Rubrerythrin is a non-heme iron protein from the anaerobic bacterium Nitratidesulfovibrio vulgaris. The site considered here was a largely helical surface, and its partner was an 89-residue minibinder.

Target sequence: MKSLKGSRTEKNILTAFAGESQARNRYNYFGGQAKKDGFVQISDIFAETADQEREHAKRLFKFLEGGDLEIVAAFPAGIIADTHANLIASAAGEHHEYTEMYPSFARIAREEGYEEIARVFASIAVAEEFHEKRFLDFARNIKEGRVFLREQATKWRCRNCGYVHEGTGAPELCPACAHPKAHFELLGINW

Starting binder: RFPPEGAEQEEAALNFVAALAEKYGLSEEQYEAARNAVLESKHLDKAGWRVFQHLRAQGNIDAAIDLYYEIVELRAELKASGRFVRYNR

Co-folded model of the target and the binder:
């Protein structure tokens, strides 16, 4: 692959790296707030997503060839609010990334003859679309009172100790480990 | 109700921008910026994102949250009708 020096794609990679790095930090902060707000599952989802943004940032950074570059871009300037607001801010940021930023950067990279980088931008956008969906789904659950309560009886797992409760809602305390409702999630099977 | 084809889709998006301008008290400059975004992109939900960006820049977070949900519902309605306009860029 030819050198990136002086290309628009060189600057776009650094811009995307900065955005992914900034998002990683914000999601770690929002994870802390989610734990304080009593949403342990959501806290862990923020932490997982932050790690995924770090991996996107690393992949992008590895294309760069050194030196300092000047870029001009807009980034979220705060704040850490309640968990519902933080989820919406995060979902909106992911929406911008996969609908505007990454498609534009992929097109420019292809125009400049950087086919591998164009595919990387497009591939990251696929992950960001799922990030928006998951943040939005949790935001709706908070708004609608569905984080710990559902219409139909179902299984709830304590994230702290593995106890499984059956009912329409998670218990106030885990009968096995005494940890509060904040530690419960729907029992899922991804195997 | 179904999103219209071509020129009707543009008119619906401009009506959406006008409704947002009234609901959220957009300045004349903000309204023209959102309107121009629709005219350039021809994407219905992109106008909403312009207003969303303005609300966030003003620090009006509660209004921005409400608008985000409105945009999400509009996007879902367009997808269900088979008339979702994808971003061109």
């Amino acid at each position: 692959m030819k050198s990136l020096k002086g290309s628009r794609t060189e600057k776009n990679i650094l811009t995307a790296f900065a955005g992914e790095s900034q998002a990683r930090n914000r999601y770690n902060y929002f994870g802390g707030q989610a734990k304080k707000d009593g949403f342990v599952q959501i806290s862990d989802i923020f932490a997982e997503t932050a790690d995924q943004e770090r991996e996107h940032a690393k992949r992008l950074f590895k294309f760069l060839e050194g030196g300092d570059l000047e870029i001009v871009a807009a980034f979220p300037a705060g704040i850490i609010a309640d968990t519902h607001a933080n989820l919406i801010a995060s979902a909106a940021g992911e929406h911008h990334e996969y609908t505007e930023m990454y498609p534009s950067f992929a097109r420019i990279a292809r125009e400049e003859g950087y086919e591998e980088i164009a595919r990387v931008f497009a591939s990251i956008a696929v992950a960001e679309e799922f990030h928006e969906k998951r943040f939005l789904d949790f935001a709706r659950n908070i708004k609608e009172g569905r984080v710990f309560l559902r219409e139909q009886a179902t299984k709830w797992r304590c994230r702290n100790c593995g106890y499984v409760h059956e009912g329409t809602g998670a218990p106030e305390l885990c009968p096995a480990c005494a940890h509060p409702k904040a530690h419960f999630e729907l029992l899922g099977i991804n195997w | 109700r179904f999103p219209p084809e071509g020129a009707e889709q543009e008119e619906a998006a401009l009506n959406f921008v006008a409704a947002l301008a009234e609901k959220y008290g957009l300045s004349e400059e903000q309204y023209e910026a959102a309107r121009n975004a629709v005219l350039e992109s021809k994407h219905l939900d992109k106008a909403g994102w312009r207003v969303f960006q303005h609300l966030r820049a003003q620090g009006n977070i509660d209004a921005a949250i409400d608008l985000y949900y409105e945009i999400v519902e509009l996007r879902a309605e367009l997808k269900a009708s088979g008339r979702f306009v994808r971003y061109n860029r």

The site combined a nonpolar patch (Ala85, Ile88, Ala91, Ala92 and Leu136) with polar residues including His84, His95, Glu100, Glu132 and Arg140. The starting binder met it mainly through helices 3 and 4. All structures and binding outcomes described here came from computation, not experiment. Each step modified the best design so far, called the parent.

## Step 1: Positions 69, 72, 75 and 87

Together, Tyr69Glu, Val72Glu, Arg75Leu and Tyr87Asn were predicted to weaken binding greatly. In the parent, Tyr69 and Val72 had covered target Leu136, while Arg75 and Tyr87 lay against target His95. The variant could not be placed reliably on the target. Bringing carboxylates to a nonpolar patch was a plausible cause, although no substitution was isolated.

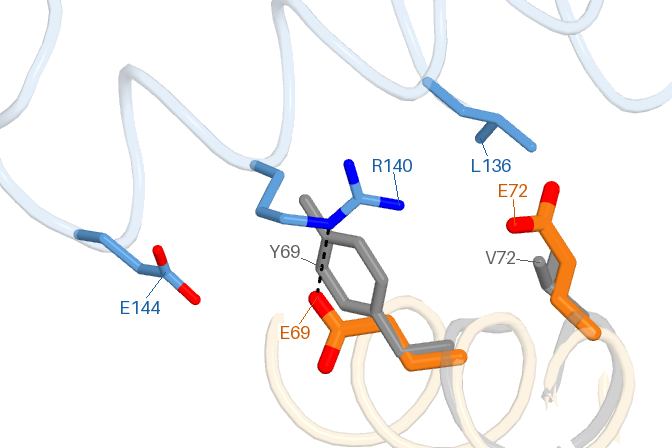
Tyr69Glu and Val72Glu near target Leu136, Arg140 and Glu144, with the parent overlaid on the new pose (old side chains gray, new ones orange, target residues blue). In every panel, a dashed line is a polar contact in that particular model; a bond that most other predictions lack is treated as absent in the text.

## Step 2: Positions 46, 48, 56 and 85

The combination of Lys46Gln, Gly48His, Arg56Met and Val85Leu came out ahead in the prediction and became the parent. On helix 3, Gln46 rested against target Glu100, which lysine had only grazed. Met56 brushed target Ala89, and His48 and Leu85 made no lasting contact. Elsewhere, binder Asp45 gained a hydrogen bond to target His95, Trp49 reached target Gly93 and Ile61 reached target Ile79, while Tyr87 left target Thr99. The benefit may have come from this broader adjustment.

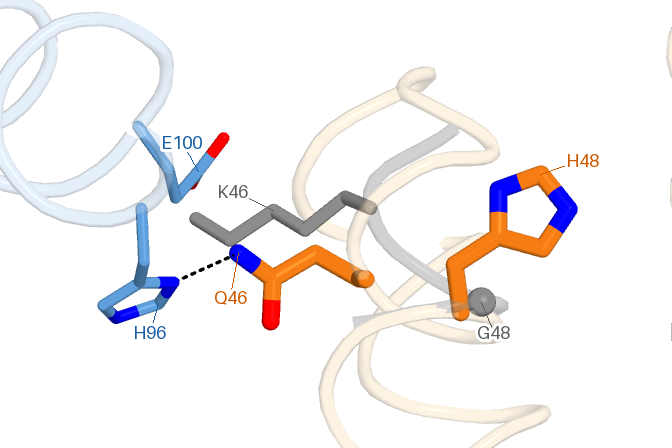
Lys46Gln and Gly48His with target His96 and Glu100, the parent overlaid on the new pose.

## Step 3: Positions 11, 34 and 73

Glu11Gln, Ala34Leu and Glu73Asp left predicted binding about the same, and the parent was retained. Of these residues, only Asp73 on helix 4 engaged the target, forming a salt bridge with Arg140, which the parent's glutamate had scarcely reached. Binder Arg75, however, lost its salt bridge to target Glu132, so gains and losses may have cancelled.

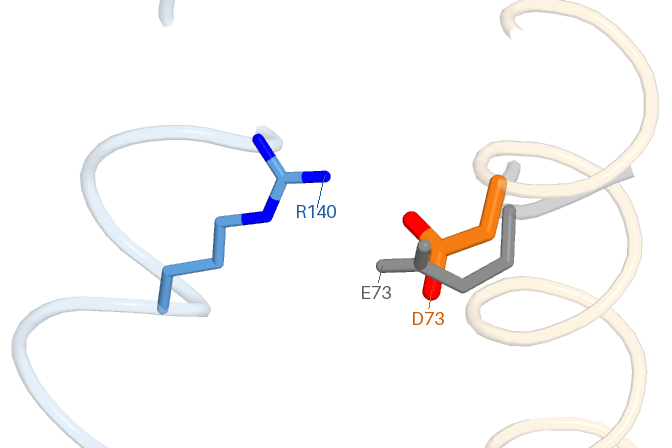
Glu73Asp beside target Arg140.

## Step 4: Positions 19, 29 and 60

Introducing Ala19Arg, Glu29Asp and Asn60Ala was computed to be unfavorable. None of these positions, in helix 1, helix 2 and a loop, contacted the target consistently. Nevertheless, binder Asp45 lost its hydrogen bond to target His95 and approached the like charge of target Glu100, and Ile61 left target Ile79. The cost therefore appeared indirect.

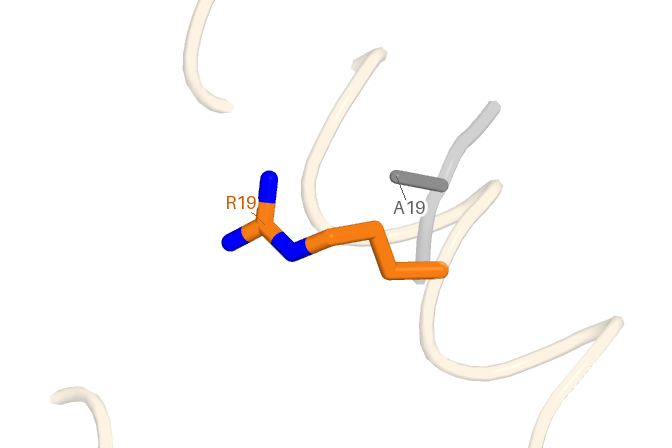
Ala19Arg, with the parent overlaid on the new pose and no target residue nearby.

## Step 5: Position 73

Glu73Tyr alone was predicted to impair binding severely. Glutamate had made marginal contact with target Arg140, whereas tyrosine found no stable partner, and binder Tyr69 lost its packing against target Leu136. Charges attract even without close contact, so removing an acid near the arginine may have contributed.

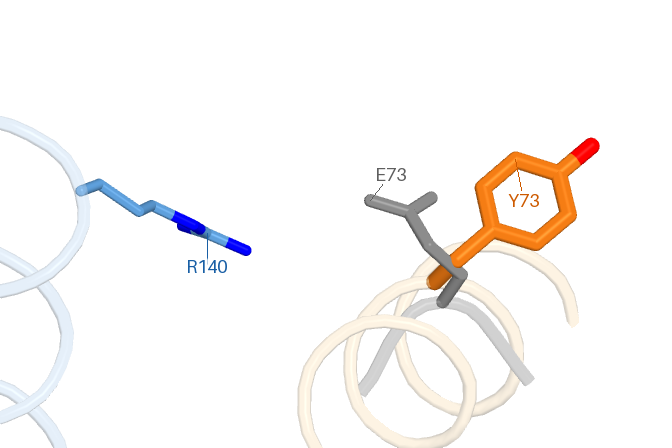
Glu73Tyr beside target Arg140.

## Step 6: Position 75

The Arg75Lys variant was predicted to bind worse. From helix 4, arginine had packed against and hydrogen-bonded to target His95 while forming a salt bridge with target Glu132. Lysine only skimmed target His95 and Tyr98. Positive charge alone thus seemed insufficient, probably because an amine cannot engage several partners as the broad, flat guanidinium group does.

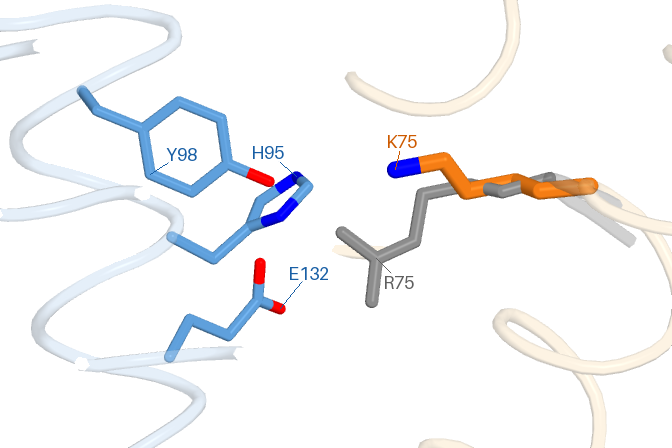
Arg75Lys with target His95, Tyr98 and Glu132.

## Step 7: Position 49

Trp49Tyr was computed to be roughly neutral and was not carried forward. On helix 3, tryptophan had covered target Ala92, Gly93 and His96. Tyrosine kept the Ala92 and His96 contacts, and binder Arg75 added a hydrogen bond to target Tyr98. A smaller aromatic ring apparently sufficed here.

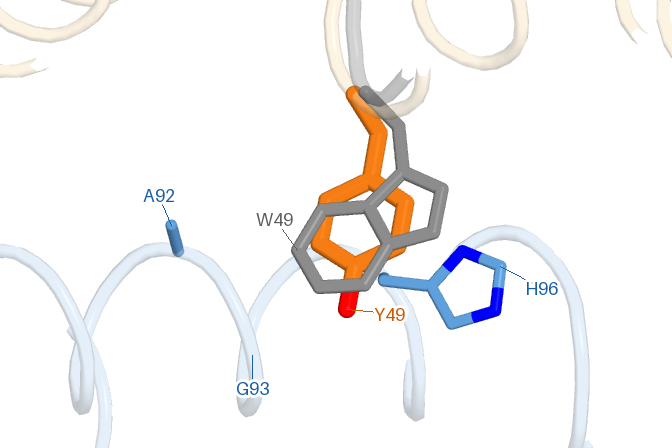
Trp49Tyr with target Ala92, Gly93 and His96.

## Step 8: Positions 16, 30 and 66

With Phe16Leu, Gln30Glu and Asp66Glu, the design came out behind in the prediction. These residues, on helices 1, 2 and 4, had no persistent target contact before or after. Binder Asp45 drew near target Glu100, and Tyr69 slipped off target Leu136. Repulsion and poorer packing could explain the result, but neither was traceable to one substitution.

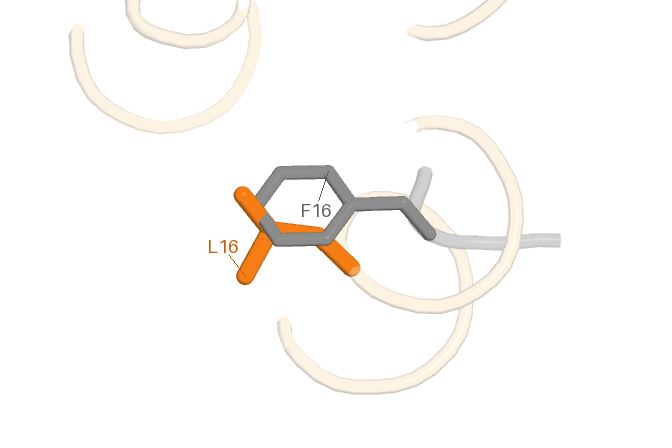
Phe16Leu, with no target residue close enough to show.

## Step 9: Position 75

Arg75Tyr was computed to be strongly unfavorable. Tyrosine retained none of arginine's interactions with target His95 and Glu132, and binder Trp49 withdrew from target Gly93. A new salt bridge between binder Glu73 and target Arg140 did not compensate. A rigid, neutral ring seemed poorly suited to a position facing a carboxylate.

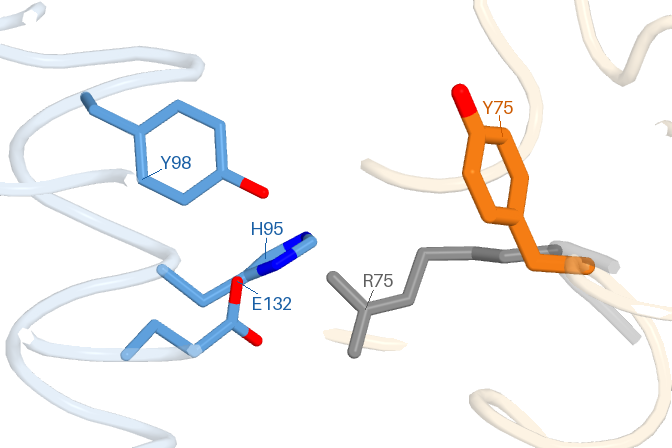
Arg75Tyr with target His95, Tyr98 and Glu132.

## Step 10: Positions 34, 60, 66 and 74

A variant carrying Ala34Leu, Asn60Ala, Asp66Glu and Leu74Tyr came out level in the prediction, leaving the parent in place. Neither the old nor the new side chains held on to the target. Binder His43 gained a hydrogen bond to target Glu100 as Gln46 lost its packing there, suggesting an exchange of comparable interactions.

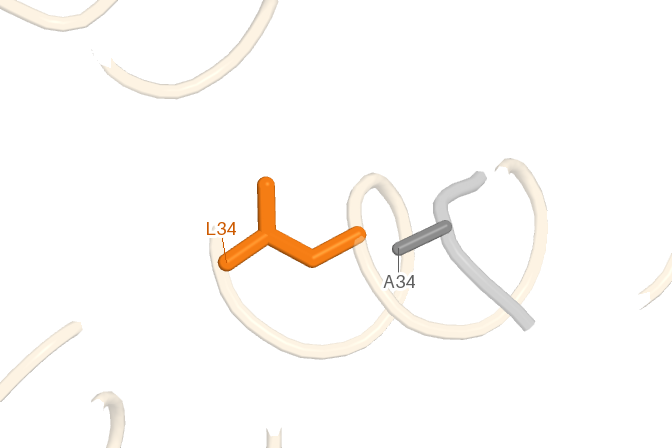
Ala34Leu, with the parent overlaid on the new pose and no target residue nearby.

## Step 11: Positions 6, 45 and 75

Gly6Tyr, Asp45His and Arg75Ala were together predicted to weaken binding sharply. Asp45 and Arg75 had both hydrogen-bonded to target His95. His45 instead leaned on target Thr99, while Ala75 and the loop residue Tyr6 made no sustained contact. Losing the polar interactions around target His95 and Glu132 was the likeliest explanation, though the individual costs were unresolved.

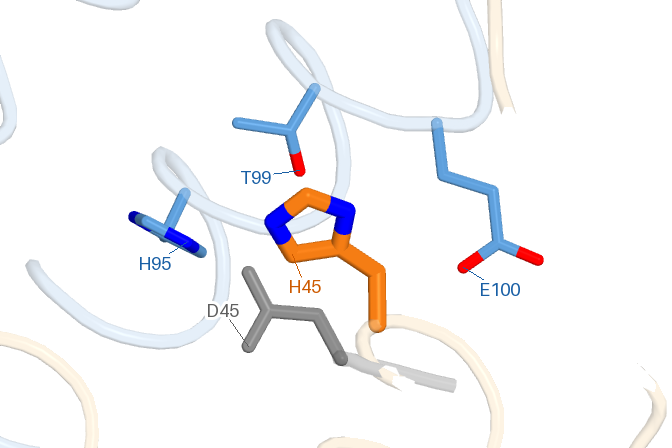
Asp45His with target His95, Thr99 and Glu100.

## Step 12: Positions 15, 36 and 46

The design with Asn15Asp, Asn36Asp and Gln46Lys was predicted to bind much worse. Lys46 added a salt bridge to target Glu100, and neither new aspartate engaged the target. Meanwhile, binder Asp45 lost its hydrogen bond to target His95, and Trp49 shifted from target Gly93 and His96 onto His95. The extra ion pair may have been outweighed by this rearrangement along helix 3.

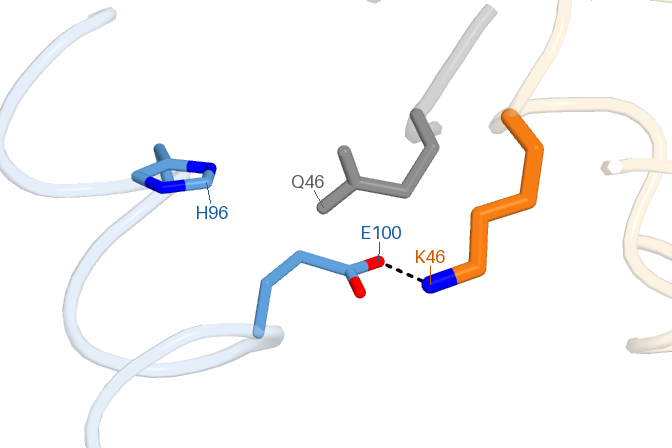
Gln46Lys with target His96 and Glu100.

## Step 13: Positions 30, 71 and 73

Gln30Glu, Ile71Ser and Glu73Asp were jointly predicted to improve binding, and all were carried forward. Glu30 on helix 2 and Ser71 on helix 4 made no regular target contact. Nor did Asp73, despite its salt bridge to target Arg140 in step 3. The contacts did not explain the gain.

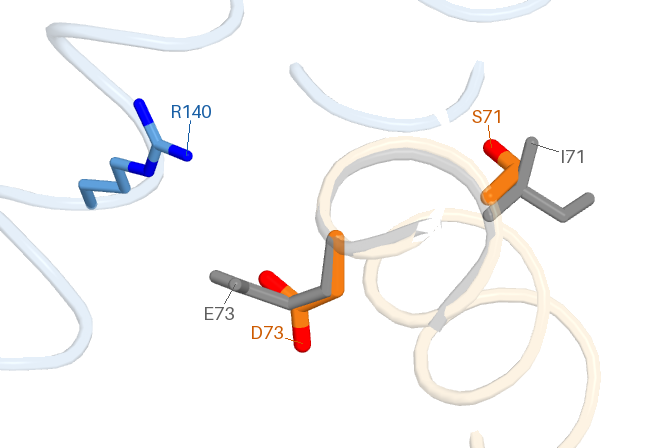
Glu73Asp and Ile71Ser with target Arg140.

## Step 14: Position 34

On its own, Ala34Leu was predicted to strengthen binding, and this variant became the parent. Neither side chain at this helix 2 position engaged the target, so the contacts offered no explanation. Leucine might have improved packing within the binder. Any benefit seemed to depend on context, since the combinations containing it in steps 3 and 10 had been neutral.

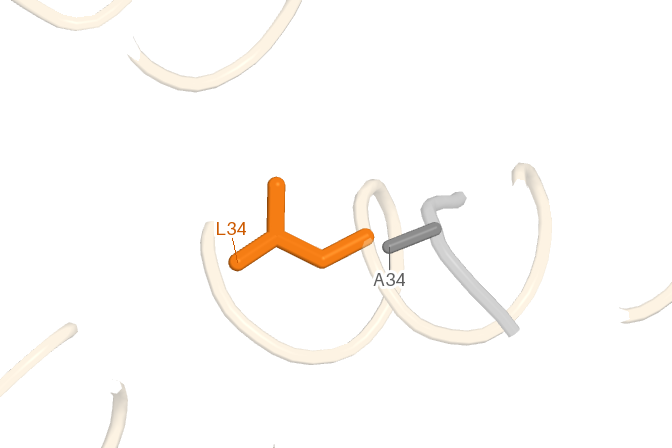
Ala34Leu, with the parent overlaid on the new pose and no target residue within view.

## Step 15: Position 75

Arg75Leu came out behind in the prediction. Leucine only grazed target His95 and could supply neither the hydrogen bond to it nor the salt bridge to target Glu132. Binder Arg89 picked up contacts with target Pro103 and the backbone of Tyr98, perhaps limiting the damage. Nonpolar bulk appeared to be no replacement for arginine's polar tip.

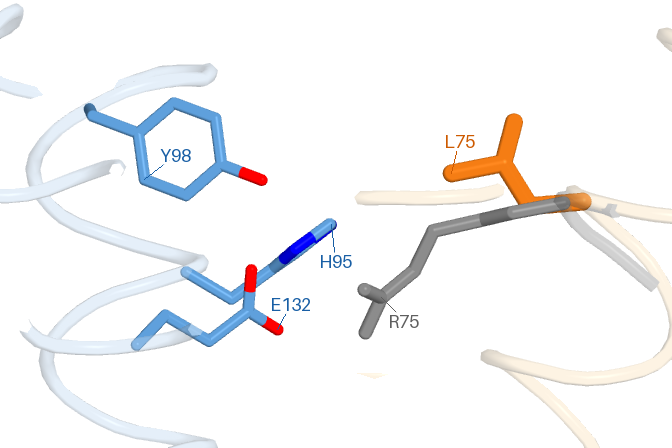
Arg75Leu with target His95, Tyr98 and Glu132.

## Step 16: Positions 45, 69 and 72

Combining Asp45Leu, Tyr69Gln and Val72Gln was predicted to impair binding greatly. Asp45 had hydrogen-bonded to target His95, Tyr69 had lain across target His84, Ile88, Leu136 and Lys143, and Val72 had also covered Leu136. No dependable pose emerged for the variant. As in step 1, polar replacements at positions 69 and 72 may have undermined the nonpolar interface, although neither was tested alone.

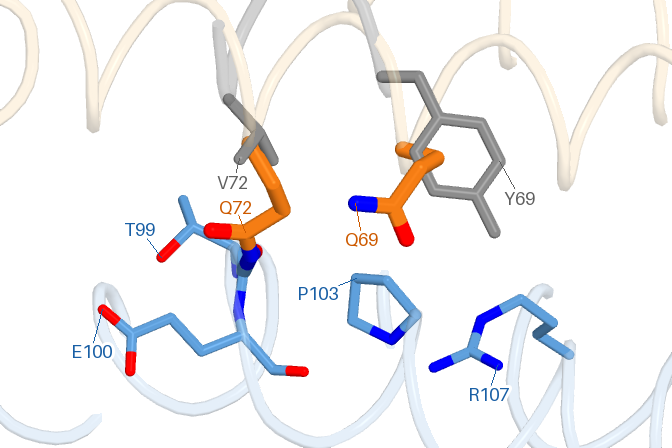
Tyr69Gln and Val72Gln with target Thr99, Glu100, Pro103 and Arg107, the parent overlaid on the new pose.

## Step 17: Position 12

Ala12Phe was computed to be unfavorable. This helix 1 position had no lasting target contact with either side chain, leaving the result unexplained by the interface. One possibility was that the large ring crowded the binder's own fold.

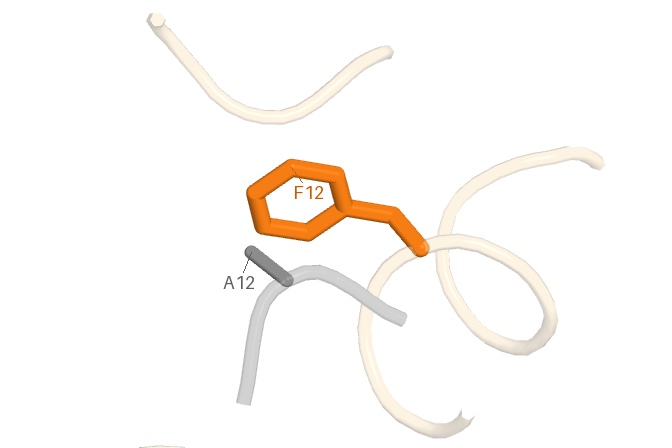
Ala12Phe, with the parent overlaid on the new pose and no target residue nearby.

## Step 18: Positions 45, 49 and 65

The variant with Asp45Asn, Trp49Leu and Ile65Asn came out far behind in the prediction. Asn45 hydrogen-bonded to target His96 and Thr99 instead of His95. Leu49 still met target His96 but left Ala92 and Gly93, while Asn65 hydrogen-bonded to target His84 and gave up Ala85 and Ile88. Binder Phe52 and Ile61 also lost packing. The new hydrogen bonds apparently could not repay the loss of nonpolar coverage.

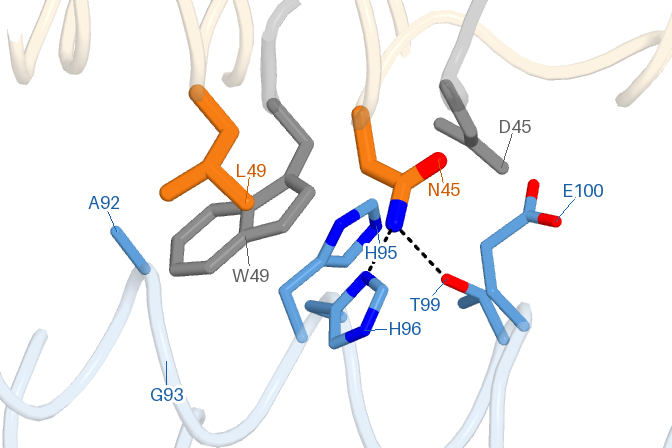
Asp45Asn and Trp49Leu with target Ala92, Gly93, His95, His96, Thr99 and Glu100.

## What the predictions favored

The best design was the one made in step 14, which was predicted to bind far better than the starting binder. It carried Gln30Glu, Ala34Leu, Lys46Gln, Gly48His, Arg56Met, Ile71Ser, Glu73Asp and Val85Leu.

Final binder: RFPPEGAEQEEAALNFVAALAEKYGLSEEEYEALRNAVLESKHLDQAHWRVFQHLMAQGNIDAAIDLYYESVDLRAELKASGRFLRYNR

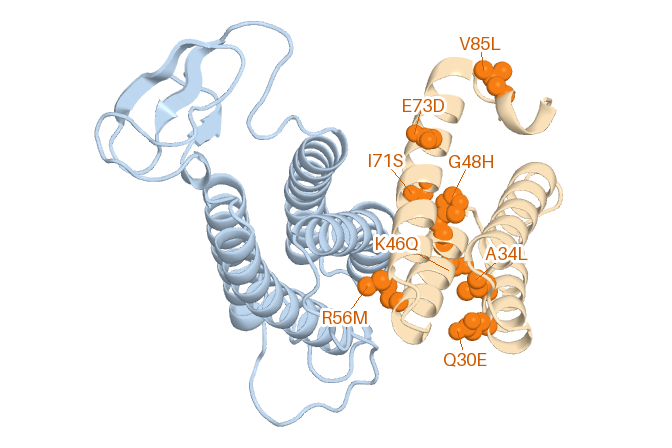
The final complex, with the target pale blue, the binder pale orange and side chains that differ from the start shown as orange spheres.

The predictions favored aliphatic and aromatic side chains over the target's nonpolar surface. Binder Ile61 covered target Ile79, Ile65 covered target Ala85 and Ile88, Phe52 covered target Ala89 and Ala92, and Val72 covered target Leu136. Binder Tyr68 and Tyr69 combined packing with hydrogen bonds to target Glu132 and His84, respectively. At position 49, tryptophan and tyrosine served about equally.

Among polar residues, the clearest preference was for Arg75, which linked target His95 and Glu132 and outperformed every replacement tried. Asp45 beside target His95 and Gln46 beside target Glu100 were also favored, though only on the evidence of combined substitutions. Position 73 accepted either acid but not tyrosine.

The predictions argued against making positions 65, 69 and 72 polar, and against adding a salt bridge or hydrogen bond at the expense of established contacts. Positions outside the interface also mattered, with leucine favored at 34 and phenylalanine disfavored at 12.